Designing a minibinder against a Blepharisma stoltei protein-tyrosine-phosphatase

Target sequence: MVDLDEANNYFGFYYEPMHEIEQGLYLGCMRAAECEELLRAHNIKYIVQALESQYTERFDWITYHFVEIWDNPYQDLAKHLPSALQFIHQHLSAGENVLVHCAAGISRSSSIVIAYLMGKHLIDFYQAFDRVSSKRSCVSPNFGFRKQLKDTGEQQLRTYLILP

Starting binder sequence: SQLLSYKLMYQEILNALLDMSPEEQKEQAEPMSKLLMGVVISFAAYLKEQGLDPEDYGLDEEDIADAESGDPEKMIKFLKKQVAELEKRLKQ

Predicted starting complex, target first:
């Protein structure tokens, strides 16, 4: 059995609360979003928060974009993608670092990041999913979000990146 | 509250495992176990900082062994217990 006190000191891997998916773009869980030291170490100035509610506005130097969404397959993800992708693209294009997170960094936030890669690189859902999972292996959008991303498609998602 | 944050993290991990086929569960067991143990370690540390005993919150030796097991069935058992425990405490 793992000794919780010793594990915290010796298994930094257990505390991988966020991962860099590509230059400046991070995907993670609530623990990443609440850890000032981690956010400062990676120069995170912008956060997309995909949760049921705005649980915390923790740091005054960070600009937040809130996506109100539950992690269930019947939630409308697609309606949030224009504003979320524009926020991500605007700040990454300016050379800034962006964290996209939800509770555990598995479904809601990964779906938004996958959508971004689909539009940015004009690749399909499976290609984008493979890229994201190669950096954060636990990602697993729920089946409804997968369907919505496939149905929306990369061409449509790209149009969101160049909105005025 | 911090208890709500931990419940939500547990809930999302549970949702993911329940959304998977048995074959997907086997494939994802290792990354899910690593993520889950990160949450468990963080939760236990939080409880100790608050002067609380992790064992009172469903983190005894058997519970931690289930969470660490990499066995989807044991991890689901642990997650259901954690969500229920935290839901109960959040109502108080």

All structures and binding changes here are computed, not measured, and each outcome reflects how a structure prediction model rates that variant's interface.

Design 1. Ser5Thr and Glu12Pro, both in the binder's first helix, score far below the starting sequence, our initial reference. The model cannot place this variant reliably. Ser5 lies against the target's Met30, while Glu12 hydrogen-bonds to the backbone of target Ala103, Ala104, Ile106 and Ser107 and forms a salt bridge with Arg108. These residues belong to the phosphatase's phosphate-binding loop, a pocket suited to a negative charge. Proline removes the carboxylate and tends to break helices, making it the likelier cause.

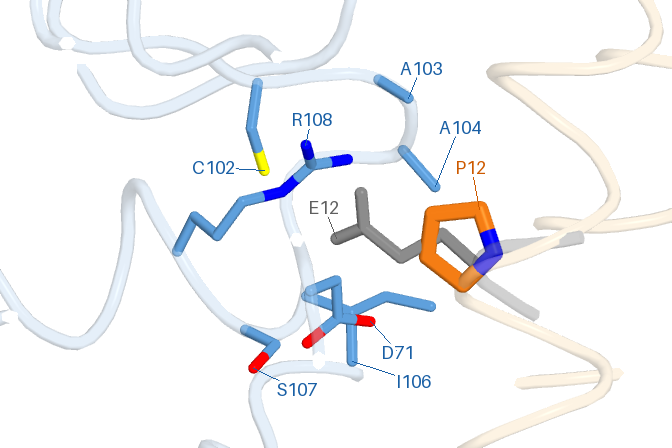
Glu12Pro overlaid on the reference pose near target Ala103, Ile106 and Arg108, with the old side chain gray, the new one orange and target residues blue. Dashes in these pictures mark polar contacts in a single prediction; only those that persist from model to model count as bonds in the text.

Design 2. With Ser5Lys and Lys48Ala, the binder is predicted to bind more tightly. Lys5 keeps the contact with target Met30 and is long enough to form a salt bridge with Glu34. In the second helix, Ala48 gives up a salt bridge to target Asp5, while binder Lys34 gains contact with target Tyr15. The new charge pair plausibly helps, though the mutations are not tested separately. Both carry forward into the new reference.

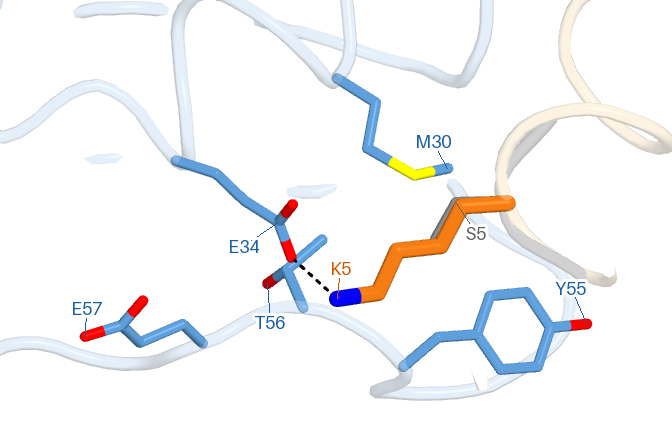
Ser5Lys beside target Met30, Glu34 and Tyr55.

Design 3. Leu8Ala, Gln28Lys and Glu68Lys together score above the reference. Gln28, in the second helix, hydrogen-bonds to the backbone of target Ser137; Lys28 reaches Val139 as well, as suits an amine facing backbone carbonyls. Ala8 retains only a trace of leucine's contact with target Tyr55, and position 68, in the third helix, loses a faint touch on Tyr14. Elsewhere, binder Glu24 gains a salt bridge to target Arg146, and binder Pro31 meets target Tyr15. No single mutation can take the credit, and all three join the reference.

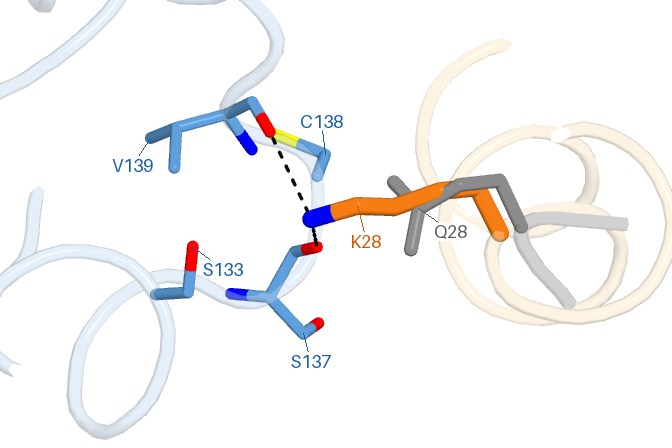
Gln28Lys beside target Ser137, Cys138 and Val139.

Design 4. The pair Glu12Tyr and Lys68Tyr is computed to be strongly unfavorable, and the binder's placement becomes uncertain. Lys68 has no lasting target contact to lose, which points to position 12. A bulky, neutral ring is probably a poor substitute for a carboxylate held by the target's backbone and Arg108.

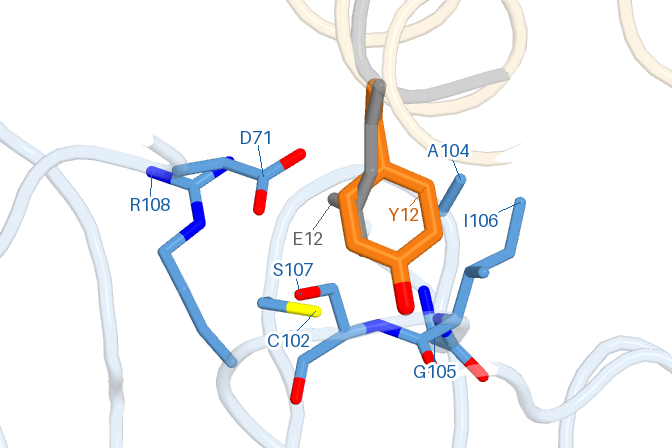
Glu12Tyr overlaid on the reference pose near target Cys102, Ile106 and Arg108.

Design 5. Lys5Ser, Gln11Asp and Lys34Arg give a design predicted to bind much more weakly, with no dependable docking position. Serine cannot keep Lys5's salt bridge to target Glu34, but the starting binder docks with serine here, so that loss may not be the whole story. Gln11 makes no regular target contact, although an aspartate there adds negative charge beside Glu12. Arg34 replaces a lysine resting on target Tyr15. The cause remains unresolved.

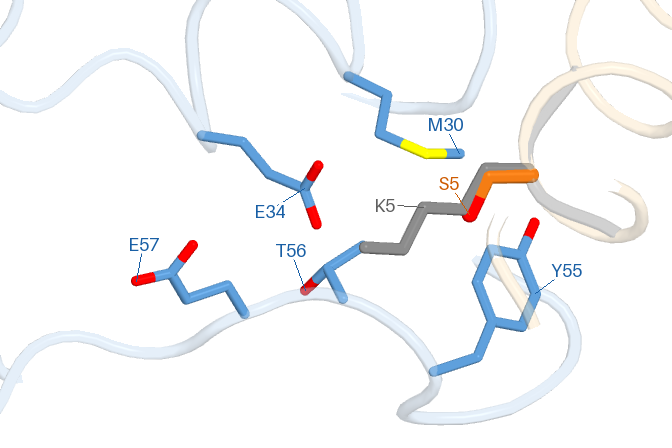
Lys5Ser overlaid on the reference pose near target Met30, Glu34 and Tyr55.

Design 6. Lys34Glu and Leu59Phe score level with the reference, which stays in place. Glu34 lies against target Tyr15 just as lysine does, suggesting that this contact depends on the side chain's carbon stem more than its charge. Loop residue 59 loses a glancing contact with target Val2, and the backbone of binder Gly38 gains a hydrogen bond to target Arg31.

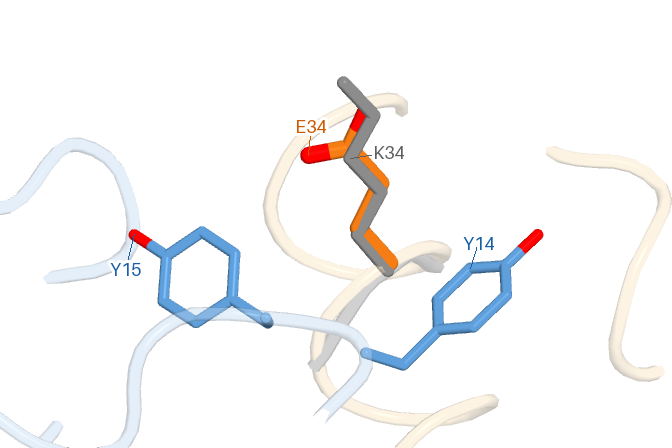
Lys34Glu beside target Tyr14 and Tyr15.

Design 7. Combining Ile13Asp with Met32Leu is computed to be highly unfavorable, leaving the model unsure where the binder sits. In the reference, Ile13 from the first helix and Met32 from the second both press against target Ile106. Leucine preserves hydrophobic character, whereas aspartate puts a charge against a nonpolar surface, so Ile13Asp is the more likely source of the loss.

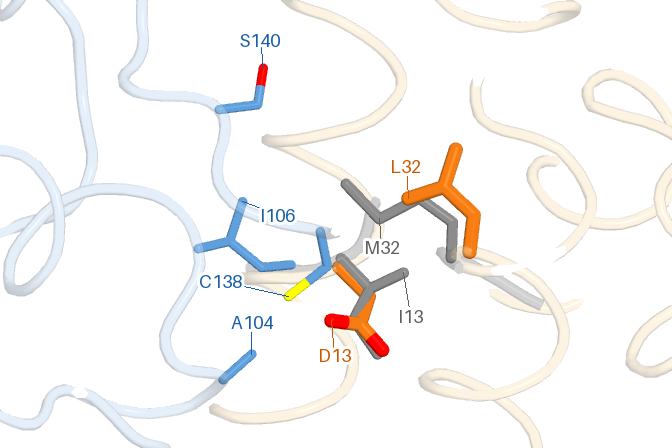
Met32Leu and Ile13Asp overlaid on the reference pose near target Ala104, Ile106 and Cys138.

Design 8. Glu12Leu with Asn15Arg scores far below the reference, and no trustworthy complex emerges. Leucine's side chain can make neither Glu12's hydrogen bonds nor its salt bridge to target Arg108. One helical turn away, arginine replaces an asparagine that hydrogen-bonds to target Asp71. Removing one acid and adding a base near Asp71 might look attractive, but any such benefit seems too small to offset the lost interactions.

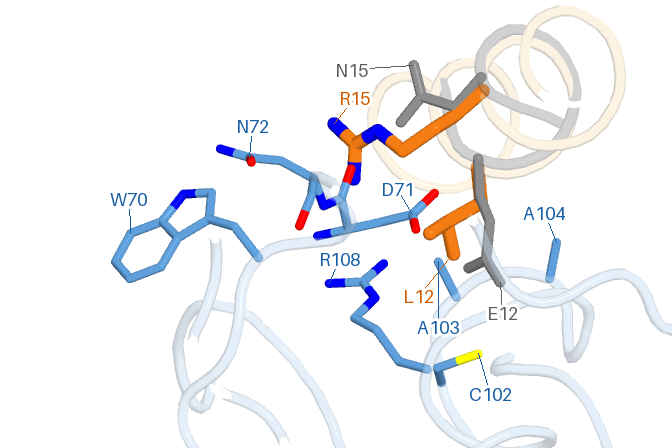
Glu12Leu and Asn15Arg overlaid on the reference pose near target Asp71, Ala103 and Arg108.

Design 9. The binder carrying Lys28Glu, Leu35Val and Glu55Ile is predicted to bind more weakly. Glu28 loses lysine's hydrogen bonds to target Ser137 and Val139, as expected of a carboxylate facing carbonyls. In the second helix, Leu35 spans target Tyr15, Ile106 and Cys138, while the shorter valine keeps only Cys138. Loop residue 55 lets go of target Met1. Binder Ala16, Glu24 and Pro31 also lose contacts, suggesting a broader loosening.

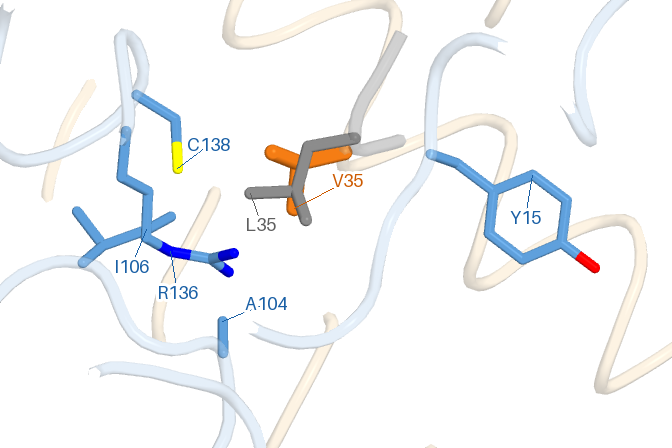
Leu35Val beside target Tyr15, Ile106 and Cys138.

Design 10. Lys28Asn and Asp60Trp are together computed to be unfavorable. Asparagine appears too short to reach the backbone of target Ser137 and Val139. Trp60, in a loop, makes no lasting contact where aspartate only grazes target Met1. Binder Glu24 again loses target Arg146, Pro31 loses Tyr15, and Glu12 loses its nonpolar contact with Ala103. The parallel with design 9 suggests that Lys28 helps seat the start of the second helix.

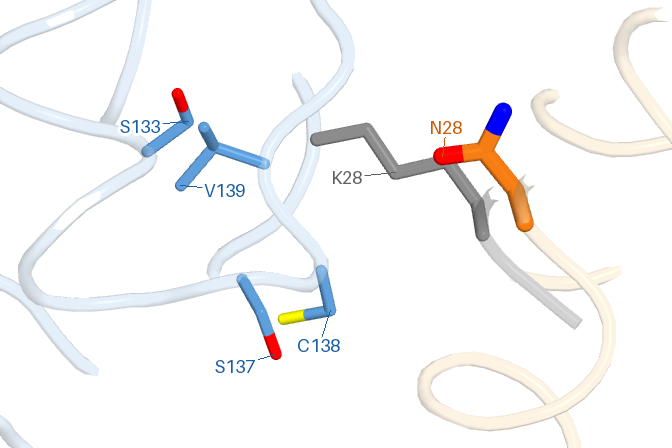
Lys28Asn beside target Ser137, Cys138 and Val139.

Design 11. Met20Gln, Ile41Val and Glu55Met leave predicted binding essentially unchanged. Gln20, in the loop after the first helix, turns a faint contact with target Ser140 into a hydrogen bond, and binder Glu24 bonds to that serine too. Val41, in the second helix, keeps target Tyr14 but loses Ala7, and Met55 releases target Met1. These gains and losses may cancel, or each may matter little.

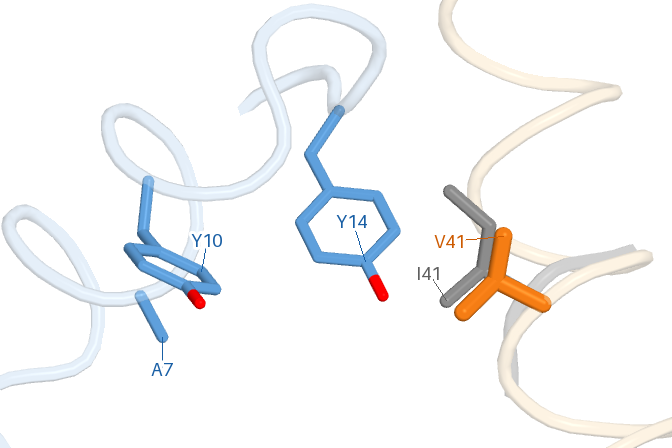
Ile41Val beside target Ala7, Tyr10 and Tyr14.

Design 12. Met32Trp, Ala44Val and Ala48Ile, all in the second helix, score well below the reference, a large drop. Trp32 keeps methionine's contact with target Ile106 and adds Cys138 and Ser140, while Val44 and Ile48 have no persistent target partners. However, binder Lys28 loses its bond to target Ser137, Glu24 loses Arg146, and Glu12 loses its nonpolar contact with Ala103. The large ring may wedge the surfaces apart: more contact at one position need not improve the whole interface.

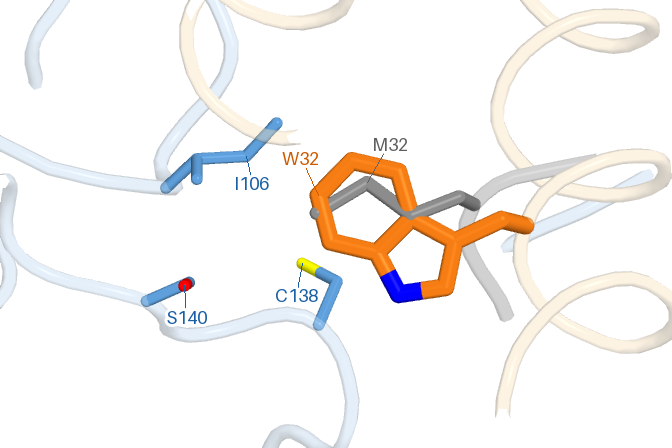
Met32Trp beside target Ile106, Cys138 and Ser140.

Design 13. With Gly38Ile and Leu59Tyr, the design is predicted to bind more weakly. Gly38, in the second helix, only brushes target Tyr14 and Arg31, whereas isoleucine settles against Tyr15. Tyr59 loses leucine's slight touch on target Val2. Meanwhile, binder Ser42 parts from target Arg31, and Glu12 no longer nestles against Ala103. Since design 6 tolerates a ring at 59, the branched residue at 38 is the more plausible cause.

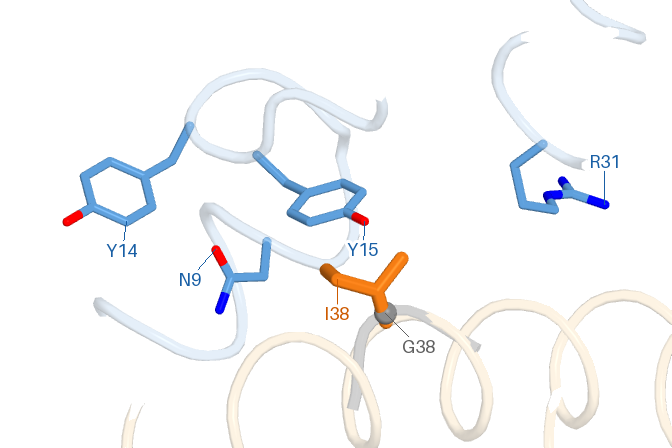
Gly38Ile beside target Tyr14, Tyr15 and Arg31.

Design 14. Glu12Leu paired with Ile41Trp is computed to be very unfavorable, and the model finds no convincing arrangement. Tryptophan could crowd target Ala7 and Tyr14, which Ile41 touches. Still, every design lacking Glu12 has lost its defined placement, whatever the accompanying mutation, so the missing carboxylate is the simplest explanation.

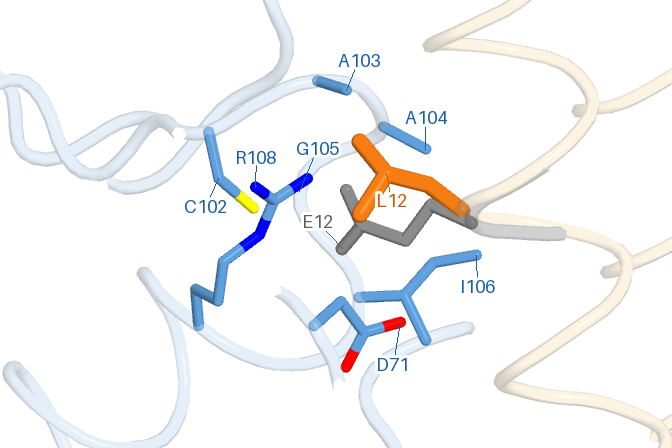
Glu12Leu overlaid on the reference pose near target Ala103, Ile106 and Arg108.

Design 15. Gly38Gln, Ile41Val and Glu55Val score about even with the reference. Gln38 lies against target Tyr14 and Tyr15 and hydrogen-bonds to Arg31 and the Tyr15 backbone. Set against that, Val41 only skims target Leu4 and Asn8, Val55 loses Met1, and binder Ser42 loses Arg31. Position 38 thus has room for a side chain, and a flexible polar one may fit better than isoleucine.

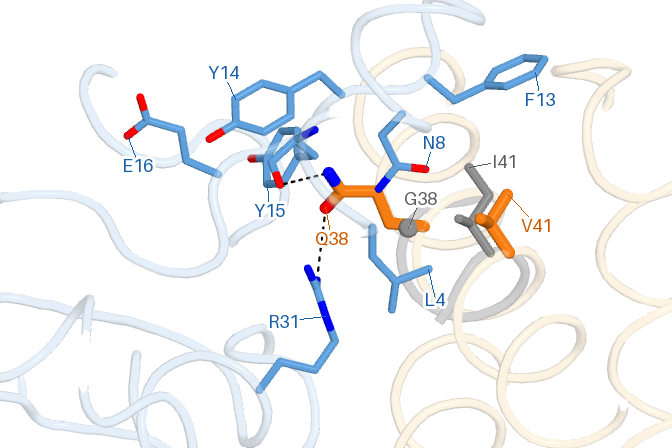
Gly38Gln and Ile41Val near target Leu4, Tyr14, Tyr15 and Arg31.

Design 16. The first-helix mutations Ile13Val and Asp19Asn are computed to be neutral. Valine maintains the contact with target Ile106, supporting the idea that position 13 mainly needs to be hydrophobic. Asn19 loses aspartate's hydrogen bond to the target's Phe143 backbone and only lightly meets Asn142 and Phe143. Binder Glu24 gains a bond to target Ser140, perhaps compensating, while Ser42 loses Arg31.

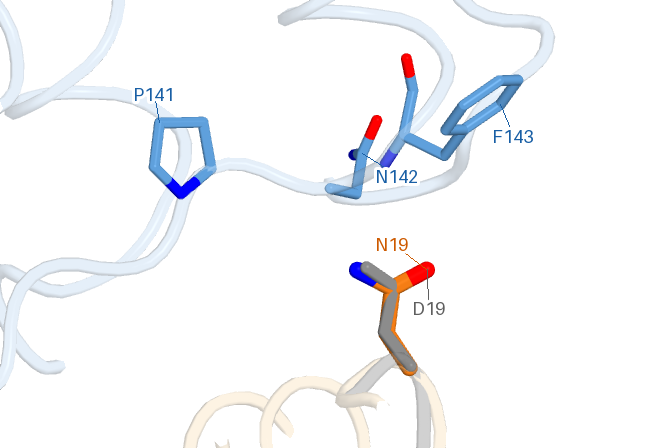
Asp19Asn beside target Pro141, Asn142 and Phe143.

Design 17. Asn15His and Lys34Leu are predicted to bind about as tightly as the reference. His15 keeps the hydrogen bond to the backbone of target Asp71, though not asparagine's further bond to that residue. Leu34 rests on target Tyr15 as lysine and glutamate do, again suggesting that charge matters little there.

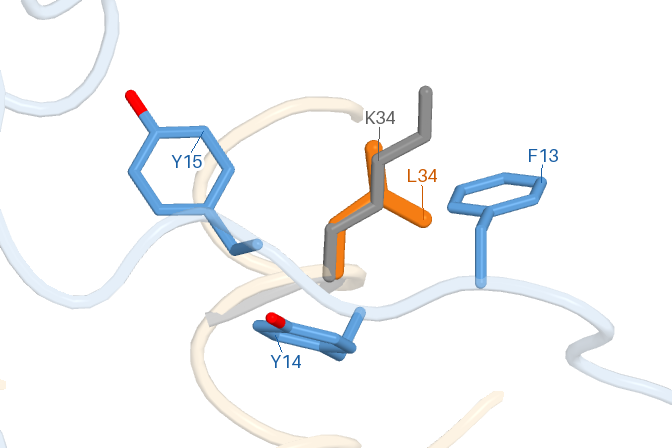
Lys34Leu beside target Phe13, Tyr14 and Tyr15.

The best overall is design 3, which carries Ser5Lys, Leu8Ala, Gln28Lys, Lys48Ala and Glu68Lys. It scores far above the start, and its interface is predicted with confidence.

Final binder sequence: SQLLKYKAMYQEILNALLDMSPEEQKEKAEPMSKLLMGVVISFAAYLAEQGLDPEDYGLDEEDIADAKSGDPEKMIKFLKKQVAELEKRLKQ

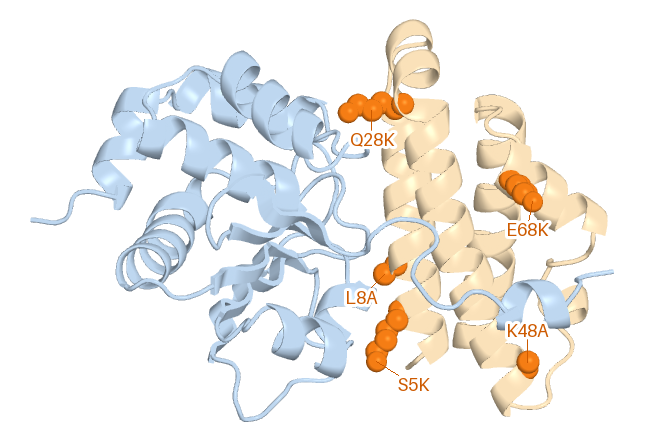
The whole final complex, with the target pale blue, the binder pale orange and side chains that differ from the start as orange spheres.

Because mutations always come in groups, the preferences of individual positions are inferences. Above all, the predictions favor glutamate at binder position 12, engaging the target's Ala103 to Arg108 loop. Around target Ile106, they favor moderately sized hydrophobic residues: isoleucine or valine at 13, methionine at 32 and leucine at 35. They also favor lysine at 5, pairing with target Glu34, and at 28, reaching the backbone of Ser137 and Val139. Binder position 15 accepts asparagine or histidine beside target Asp71, and position 34 accepts lysine, glutamate or leucine against Tyr15. Contacts with the target's first few residues appear dispensable.

The predictions argue against replacing Glu12, placing a charge at 13, using a short or acidic residue at 28, or shortening Leu35. Tryptophan at 32 and isoleucine at 38 also appear best avoided, since their added contacts come with losses elsewhere in the modelled interface.